# Minibinder mutants against a LysR family transcriptional regulator

The target was a LysR family transcriptional regulator from Candidatus Vesicomyosocius, possibly a single domain of it.

Target sequence: MINFTLKQLYSFEAVIRLSSFTKASKELNITQPAVYMQIQQLQKNIGSDLVNIKGKSIHPTFIGNKLYQTCLKVINKLEQTKSDIEKTLNLNSRHI

Starting binder: MSIADQIRLAISEAQSGMDAKPELVKRLFARKNELEEEFPGDEAADKEIERLMRKIQKLLNGPASPEDIVDNLEEELAKEEQ

Computed backbone of the complex, before any changes:
């Protein structure tokens, strides 16, 4: 049932937070069209528009804002888990 | 190459069975970036950038079916030629 990827979530979160495809693409180290494609696939998978472009700035839709809040929680949990794993691996390499 | 020419190319690509949206979007972003770099703060360039961003949004939120993609692109081409 959930059929969107972490790459899609990271791309969407960066675009909303930075209000810019350009800034998001630089932070993620991918091209602007690649960021666009991730958001396009995410919108297709959700079944709703997630962003509004007004002038040069980017704002979430109502549904986009709900997803953005969830993206923050998911990303924070994954980054915390990554940190915990790295600590565990560092402890294991000390025993070698 | 004008935006109208780029849309005509995308229509031809879609009619040939190619996925026309990614290449058109790439070209639109390239033009936006060129304007930002060459004409920072310029009022006419800023208006064109906003126009390009509106087209990017319409492609982002537009239909996915091949038939509807061509129709959508023809609508955008007509706007360029008004």
């Amino acid at each position: 049932m959930i059929n969107f990827t972490l790459k899609q979530l990271y791309s969407f979160e960066a675009v909303i937070r930075l209000s810019s495809f350009t800034k998001a693409s630089k932070e993620l180290n991918i091209t602007q069209p690649a960021v666009y494609m991730q958001i396009q696939q995410l919108q297709k998978n959700i079944g709703s528009d997630l962003v509004n472009i007004k002038g040069k700035s980017i704002h979430p839709t109502f549904i986009g804002n709900k997803l953005y809040q969830t993206c923050l929680k998911v990303i924070n949990k994954l980054e915390q888990t990554k940190s915990d794993i790295e600590k565990t691996l560092n402890l294991n390499s000390r025993h070698i | 190459m004008s935006i109208a020419d780029q849309i005509r190319l995308a229509i031809s690509e879609a009619q040939s069975g190619m996925d026309a949206k990614p290449e058109l979007v790439k070209r639109l972003f390239a033009r936006k970036n060129e304007l930002e770099e060459e004409f920072p703060g310029d009022e006419a360039a800023d208006k064109e950038i906003e126009r390009l961003m509106r087209k990017i949004q319409k492609l982002l939120n537009g239909p996915a079916s091949p038939e509807d993609i061509v129709d959508n692109l023809e609508e955008e081409l007509a706007k360029e030629e008004q």

All structures and outcomes described here are predictions from a structural model, and none was checked by experiment.

## 1. Mutant F29M, L60S

Phe29, on the binder's second helix, lay against the target's Phe21, Gln32, Pro33 and Tyr36. Leu60, on the third, touched the target's Tyr36, Ile39, Gln40 and Gln43, and its backbone hydrogen-bonded to Tyr36. Replacing them with methionine and serine was predicted to diminish binding sharply. The model could no longer place the binder reliably. Losing an aromatic ring and a branched hydrophobe together probably removed much of the buried surface, though their shares could not be separated.

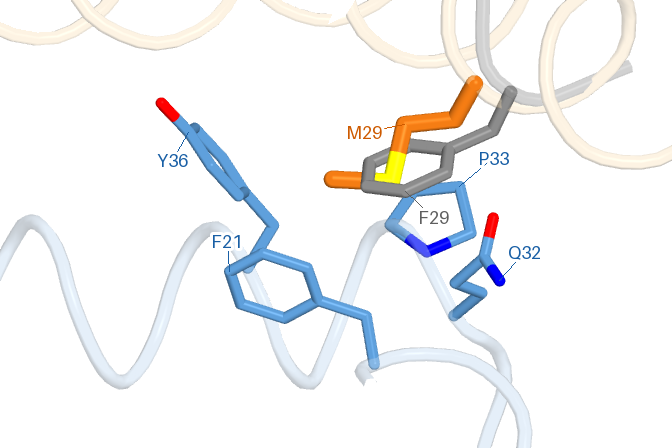
F29M beside target Phe21, Gln32, Pro33 and Tyr36, with the old side chain gray, the new one orange and the target's residues blue. Only one of the repeated predictions is pictured each time, with dashes for its possible hydrogen bonds; the description keeps to bonds found in a majority of the models.

## 2. Mutant P22K

Pro22, in the binder's second helix, rested on the target's Met37. With lysine there, predicted affinity was lower. Lys22 found no lasting partner, which suggests that a compact nonpolar ring suited the methionine better than a mobile, charged chain.

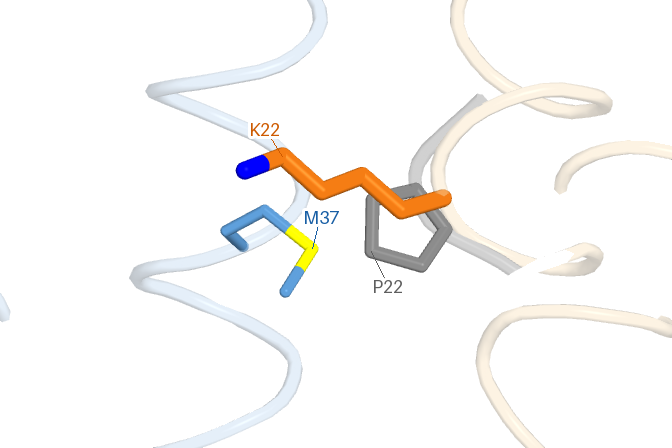
P22K with target Met37.

## 3. Mutant D46W

Asp46, on the binder's third helix, formed a salt bridge with Lys56 in a target loop. The modelled interface deteriorated when it became tryptophan, and the binding mode was left uncertain. An indole cannot supply the countercharge, and its bulk may also have fitted poorly against the loop.

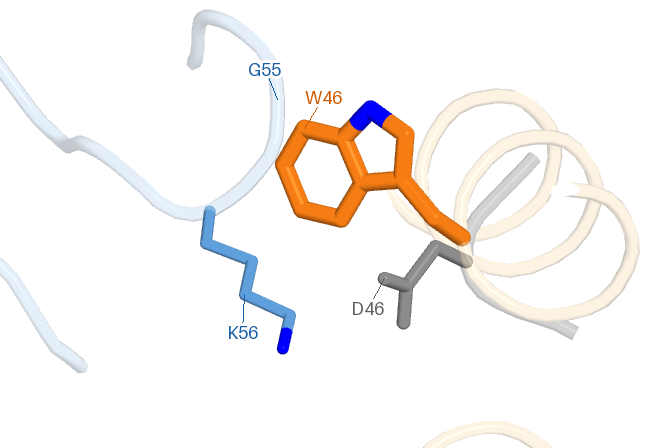
D46W near target Gly55 and Lys56.

## 4. Mutant K26Y, L60Y

The binder's Lys26, on the second helix, leaned on target Pro33, while Leu60 sat among the target's Tyr36, Ile39, Gln40 and Gln43. Both became tyrosine. Predicted affinity fell, and no dependable arrangement of the complex emerged. Either ring might have crowded the target helix opposite, but this mutant could not show which.

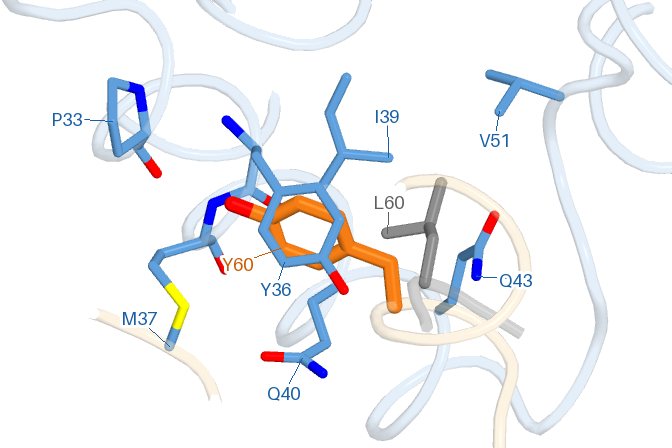
L60Y laid onto the earlier design's pose, with target residues including Tyr36, Ile39, Gln40 and Gln43.

## 5. Mutant K26A

Here the binder's Lys26, the neighbor of target Pro33, was shortened to alanine. This was predicted to boost binding, and the mutant became the current lead. Ala26 still touched Pro33, so a methyl group was apparently enough for that contact. Alanine also favors helices and has no flexible chain to immobilize, either of which may have helped.

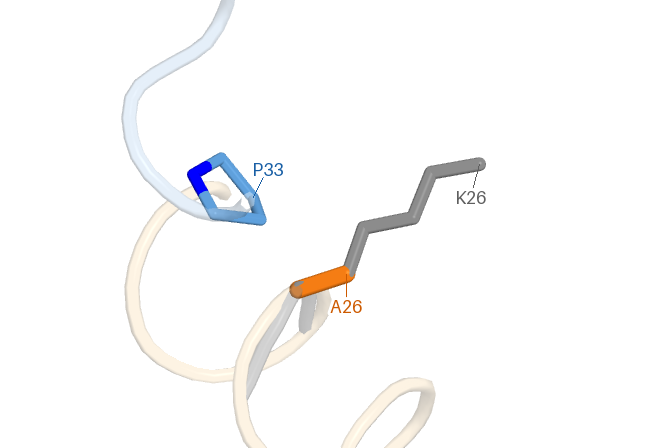
K26A with target Pro33.

## 6. Mutant V25F

In the current lead, Val25 on the second helix fitted against the target's Pro33 and Tyr36. Phenylalanine in its place made the modelled interface much worse. The new ring reached target Phe21, Gln32 and Tyr36, but the binder's Phe29 came away from Pro33 and Tyr36, and its Lys32 lost a hydrogen bond to target Thr22. New contacts from binder Lys21, Asn33 and Gln57 did not compensate. Phe25 seemed to compete for the surface that Phe29 already covered.

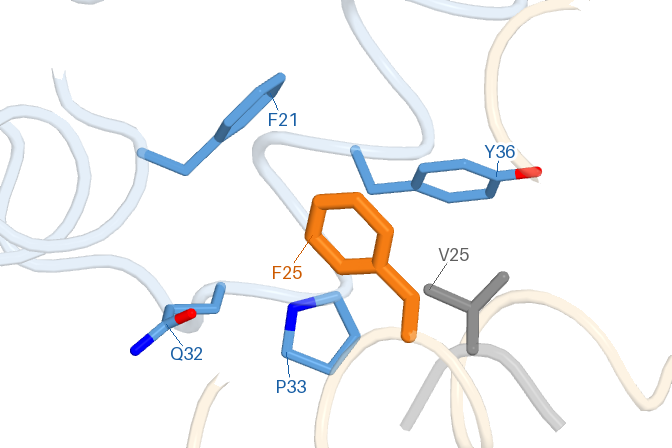
V25F among target Phe21, Gln32, Pro33 and Tyr36.

## 7. Mutant K21E, E81L

The binder's Lys21, on the second helix, only grazed target Gln40, and Glu81, on the fourth, had no regular contact with the target. They became glutamate and leucine. Predicted affinity was much higher, and both replacements were carried forward in the new lead.

Glu21 hydrogen-bonded to target Tyr36 and Gln40, whose hydroxyl and amide groups are good donors for a carboxylate. Leu81 stayed clear of the target. Meanwhile, binder Gln57 lost a hydrogen bond to target Asn52, and binder Asn61 lost one to the backbone of target Val51. The contacts pointed to Glu21 as the likelier source of the gain, although neither replacement was made alone.

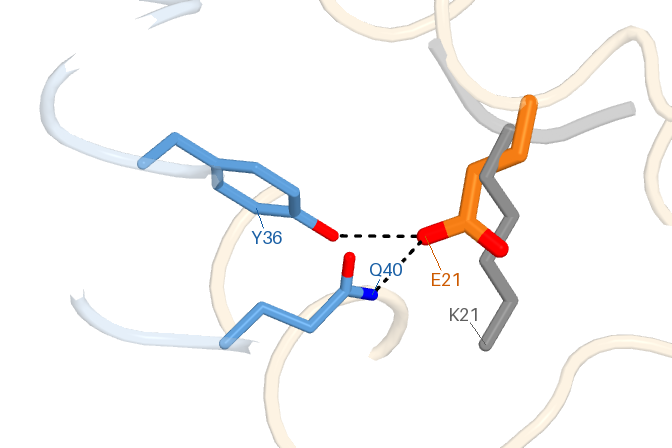
K21E with target Tyr36 and Gln40.

## 8. Mutant V25I, L60F

Binder Val25 touched target Pro33 and Tyr36. Leu60 nestled against target Tyr36, Ile39 and Gln40, with backbone hydrogen bonds to Tyr36 and Gln43. Enlarging them to isoleucine and phenylalanine caused a steep drop in predicted affinity. The model settled on no trustworthy complex. Both sites remained hydrophobic, so size or shape was the more plausible problem, at one position or both.

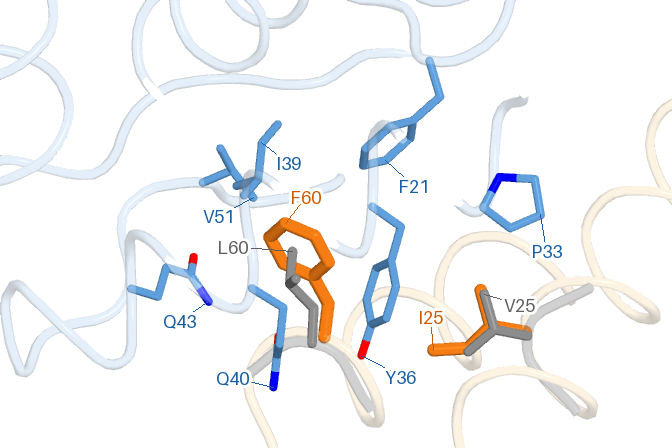
L60F and V25I with target residues including Pro33, Tyr36, Ile39 and Gln40.

## 9. Mutant L60K

The binder's Leu60, seated against target Tyr36, Ile39 and Gln40, was changed on its own to lysine. The modelled interface deteriorated severely, leaving the binder's position in doubt. Lysine lacks leucine's branched nonpolar tip and would probably have brought an unpaired charge into a partly hydrophobic site.

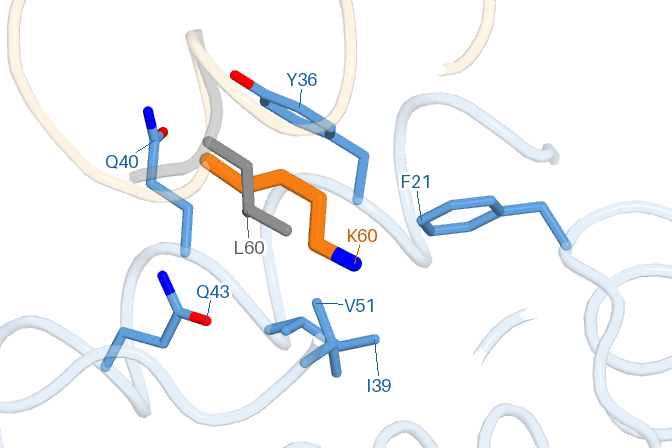
L60K laid onto the earlier design's pose, with target residues including Tyr36, Ile39, Gln40 and Gln43.

## 10. Mutant Q57Y

Gln57, on the binder's third helix, lay along a target strand, touching Asn52 and Ile53 and hydrogen-bonding to the backbone of Val51 and Ile53. Tyrosine here was predicted to diminish binding. Tyr57 kept only the packing against Ile53. Binder Glu50 gained contact with target Lys56, but binder Lys32 lost its hydrogen bond to target Gln32. The ring apparently gave up the amide's bonds without fitting the strand well enough to make up for them.

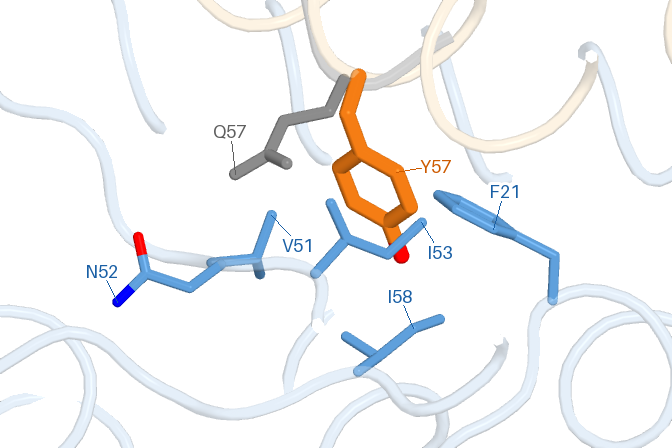
Q57Y beside target residues including Val51, Asn52 and Ile53.

## 11. Mutant Q57V

The same binder glutamine, bonded to the backbone of target Val51 and Ile53, was next replaced with valine. The modelled interface improved, and this mutant took over as the current lead.

Val57 could not make those hydrogen bonds, yet it stayed against both Asn52 and Ile53. Binder Asn61 regained its bond to the Val51 backbone and Glu50 met target Lys56, while Val25 slipped off target Pro33. Since tyrosine and valine both lacked the amide, fit probably separated them, with the smaller side chain letting the helix settle against the strand.

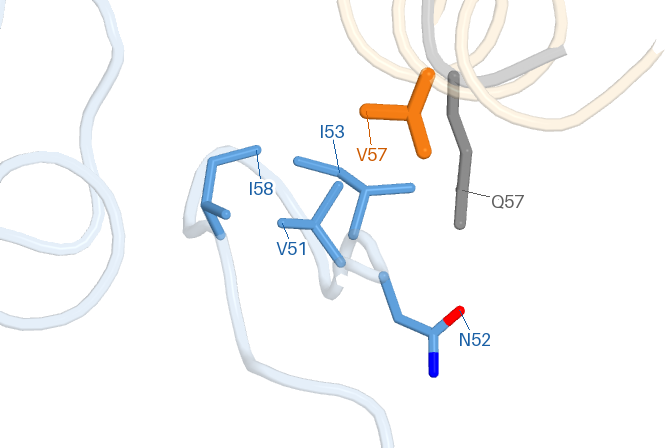
Q57V with target Val51, Asn52, Ile53 and Ile58.

## 12. Mutant F29L, L60A

Binder Phe29 spanned target Phe21, Gln32, Pro33 and Tyr36, and Leu60 reached Tyr36, Ile39, Gln40 and Gln43. With leucine and alanine in their places, predicted affinity was far lower.

Leu29 held on to Gln32 and Pro33 but missed the target's aromatic rings. Ala60 retained only its packing on Tyr36 and a backbone bond to Gln43. Binder Lys32 also let go of target Gln32. Fresh contacts from binder Met53, Arg54 and Ile56 did not offset what looked like underfilling at both sites.

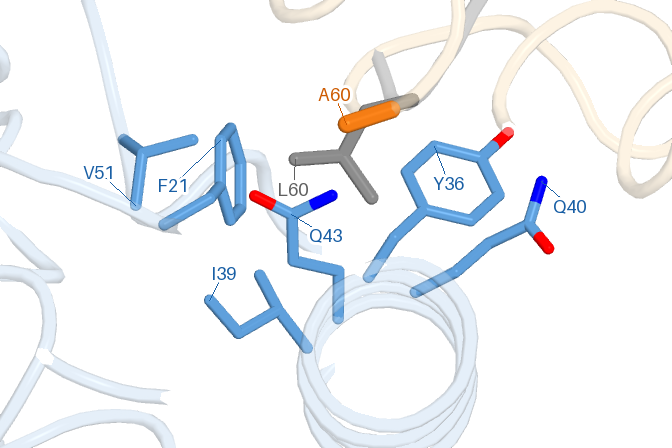
L60A with target residues including Tyr36, Ile39, Gln40 and Gln43.

## 13. Mutant L60F

Phenylalanine was substituted for the binder's Leu60, between target Tyr36, Ile39, Gln40 and Gln43, this time with no other replacement. It was predicted to diminish binding greatly.

Phe60 touched all of those residues and target Val51 besides, and binder Val25 returned to target Pro33. Along the third helix, however, Glu50, Met53 and Val57 lost contact with target Lys56, Ile53 and Asn52, respectively. The larger ring may have propped the helix away from the strand and loop, so that extra local contact came at the expense of the wider fit.

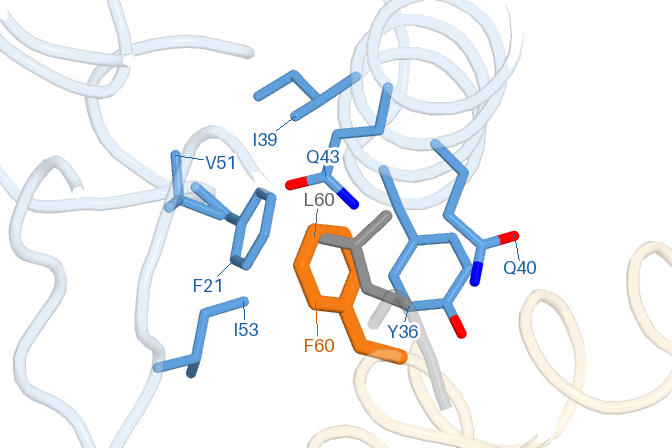
L60F with target residues including Tyr36, Ile39, Gln40, Gln43 and Val51.

## 14. Mutant N61Y

Asn61, at the end of the binder's third helix, touched target Asp49 and hydrogen-bonded to Gln43 and the Val51 backbone. On its replacement with tyrosine, the modelled interface deteriorated badly. No convincing binding mode remained. A short amide can donate and accept hydrogen bonds at close range, and a long, rigid phenol probably could not bridge the target's helix and strand in the same way.

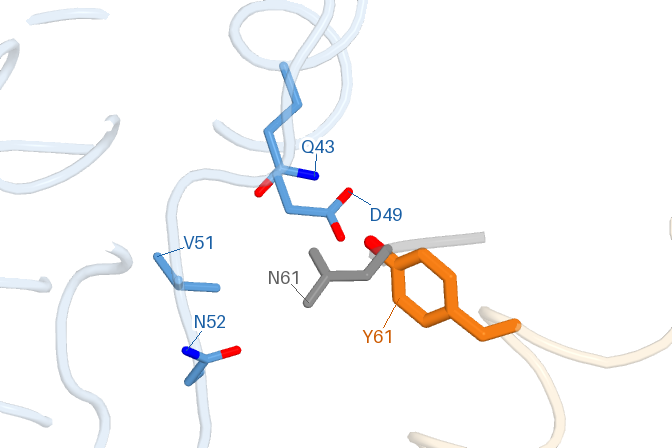
N61Y laid onto the earlier design's pose, with target Gln43, Asp49, Val51 and Asn52.

## 15. Mutant F29L, L59I

The binder's Phe29 covered target Phe21, Gln32, Pro33 and Tyr36, while Leu59, on the third helix, offered a backbone hydrogen bond to Tyr36. They became leucine and isoleucine. Predicted affinity dropped a long way.

As in mutant 12, Leu29 lost Phe21 and Tyr36, and binder Lys32 lost its bond to target Gln32. Ile59 merely brushed Tyr36. Binder Pro22, Ala26 and Met53 picked up contacts, to no net benefit. The repeated pattern suggested a need for the aromatic ring at 29, though β-branching at 59 could also have disturbed the helix.

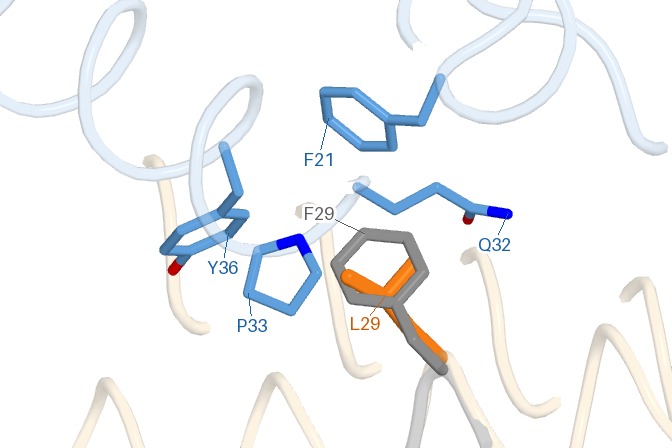
F29L with target Phe21, Gln32, Pro33 and Tyr36.

## 16. Mutant I56M, L59Y

Both binder residues met target Tyr36 from the third helix, Ile56 through packing and Leu59 through its backbone. Methionine and tyrosine at these positions lowered predicted affinity.

Met56 made a backbone hydrogen bond to Tyr36 in place of the packing, and Tyr59 only skimmed Tyr36 and Gln40. Binder Val25 and Met53 gained contacts, but Glu21 lost its bond to Tyr36 and Lys32 its bond to target Gln32. Together the replacements seemed to unsettle the arrangement around the target's tyrosine.

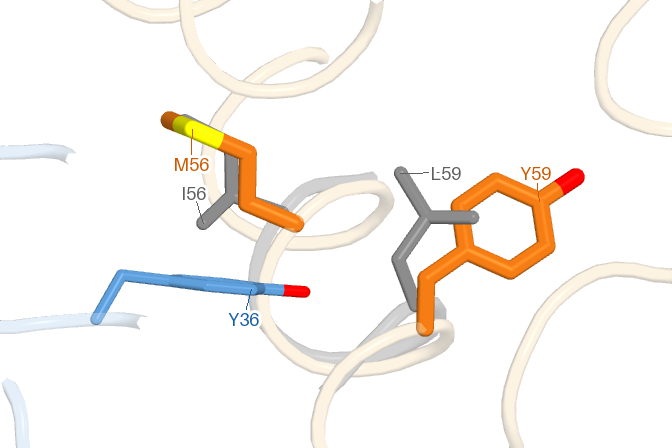
L59Y and I56M with target Tyr36.

## 17. Mutant E21R

The binder's Glu21, hydrogen-bonded to target Tyr36 and Gln40, was exchanged for arginine. Predicted affinity was much lower. Arg21 made no persistent contact with the target, and the only gain was binder Ala26 touching target Pro33. Like the original lysine, arginine is long, positive and unable to accept hydrogen bonds through its side chain. This supported the idea that the carboxylate had driven the gain in mutant 7.

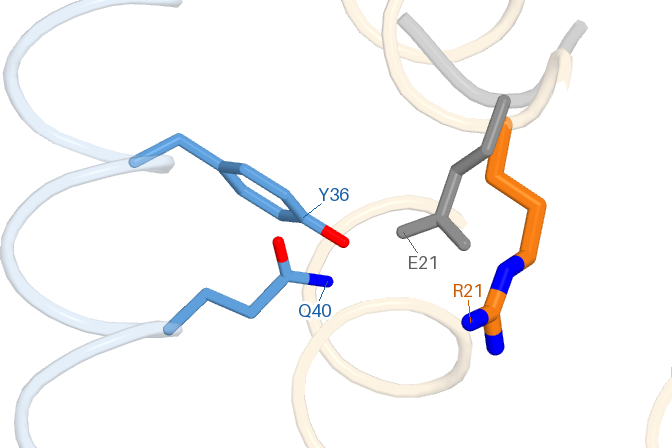
E21R with target Tyr36 and Gln40.

## 18. Mutant E21T, F29N

Threonine replaced binder Glu21, the partner of target Tyr36 and Gln40, and asparagine replaced Phe29, which lay on target Phe21, Gln32, Pro33 and Tyr36. The pair was predicted to diminish binding heavily.

Thr21 touched Tyr36 without hydrogen-bonding, and Asn29 made only glancing contact with target Phe21, Thr22 and Gln32. Binder Lys32 and Asn33 lost their bonds to the target, while Pro22 and Ala26 found new contacts, suggesting that the second helix had shifted. Threonine was probably too short and asparagine too small and polar, but their effects could not be disentangled.

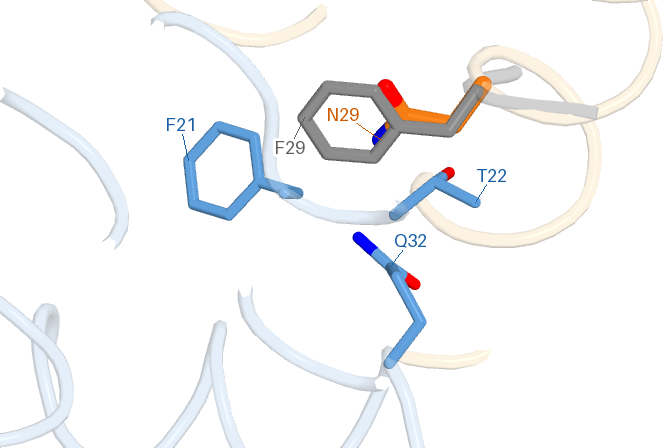
F29N with target Phe21, Thr22 and Gln32, the old binder laid onto the new pose.

## The final design

The best design was mutant 11, carrying K21E, K26A, Q57V and E81L. Its interface was modelled with confidence, and its predicted affinity was far higher than that of the starting binder.

Final sequence: MSIADQIRLAISEAQSGMDAEPELVARLFARKNELEEEFPGDEAADKEIERLMRKIVKLLNGPASPEDIVDNLEEELAKELQ

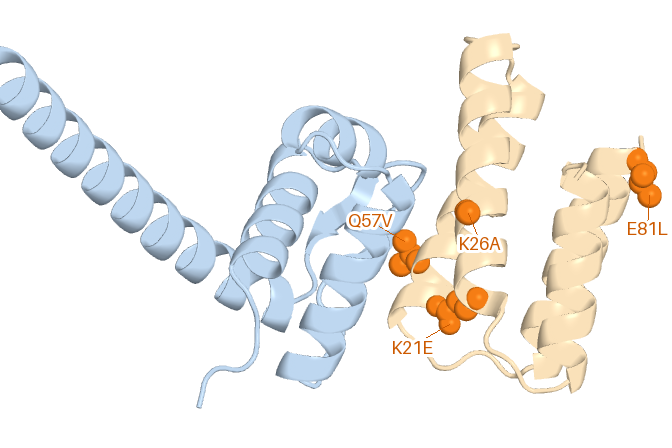
The whole final complex, with the target pale blue, the binder pale orange and the side chains that differ from the start shown as orange spheres.

## What this target wants from a binder

The predictions favored a pair of helices gathered around the target's Tyr36. On the binder's second helix, that meant phenylalanine at 29 to cover target Phe21, Pro33 and Tyr36, although this position was only ever changed alongside another. Compact residues did best nearby, with proline at 22, valine at 25 and alanine at 26. Position 21 favored glutamate, which could accept hydrogen bonds from target Tyr36 and Gln40, while Lys32 and Asn33 supplied polar contacts to target Thr22 and Gln32.

On the third helix, the model preferred leucine at 60 to every alternative tried, with Ile56 and Leu59 beside target Tyr36. The target's strand was best met by Met53, a small hydrophobe at 57 and the short amide of Asn61. Aspartate at 46 provided the countercharge for target Lys56.

The predictions argued against positive residues at binder positions 21, 22 and 60, against shrinking 29 or 60, and against new aromatic rings at 25, 46, 57, 60 or 61. They generally favored side chains that fitted their own site while leaving the neighboring contacts in place.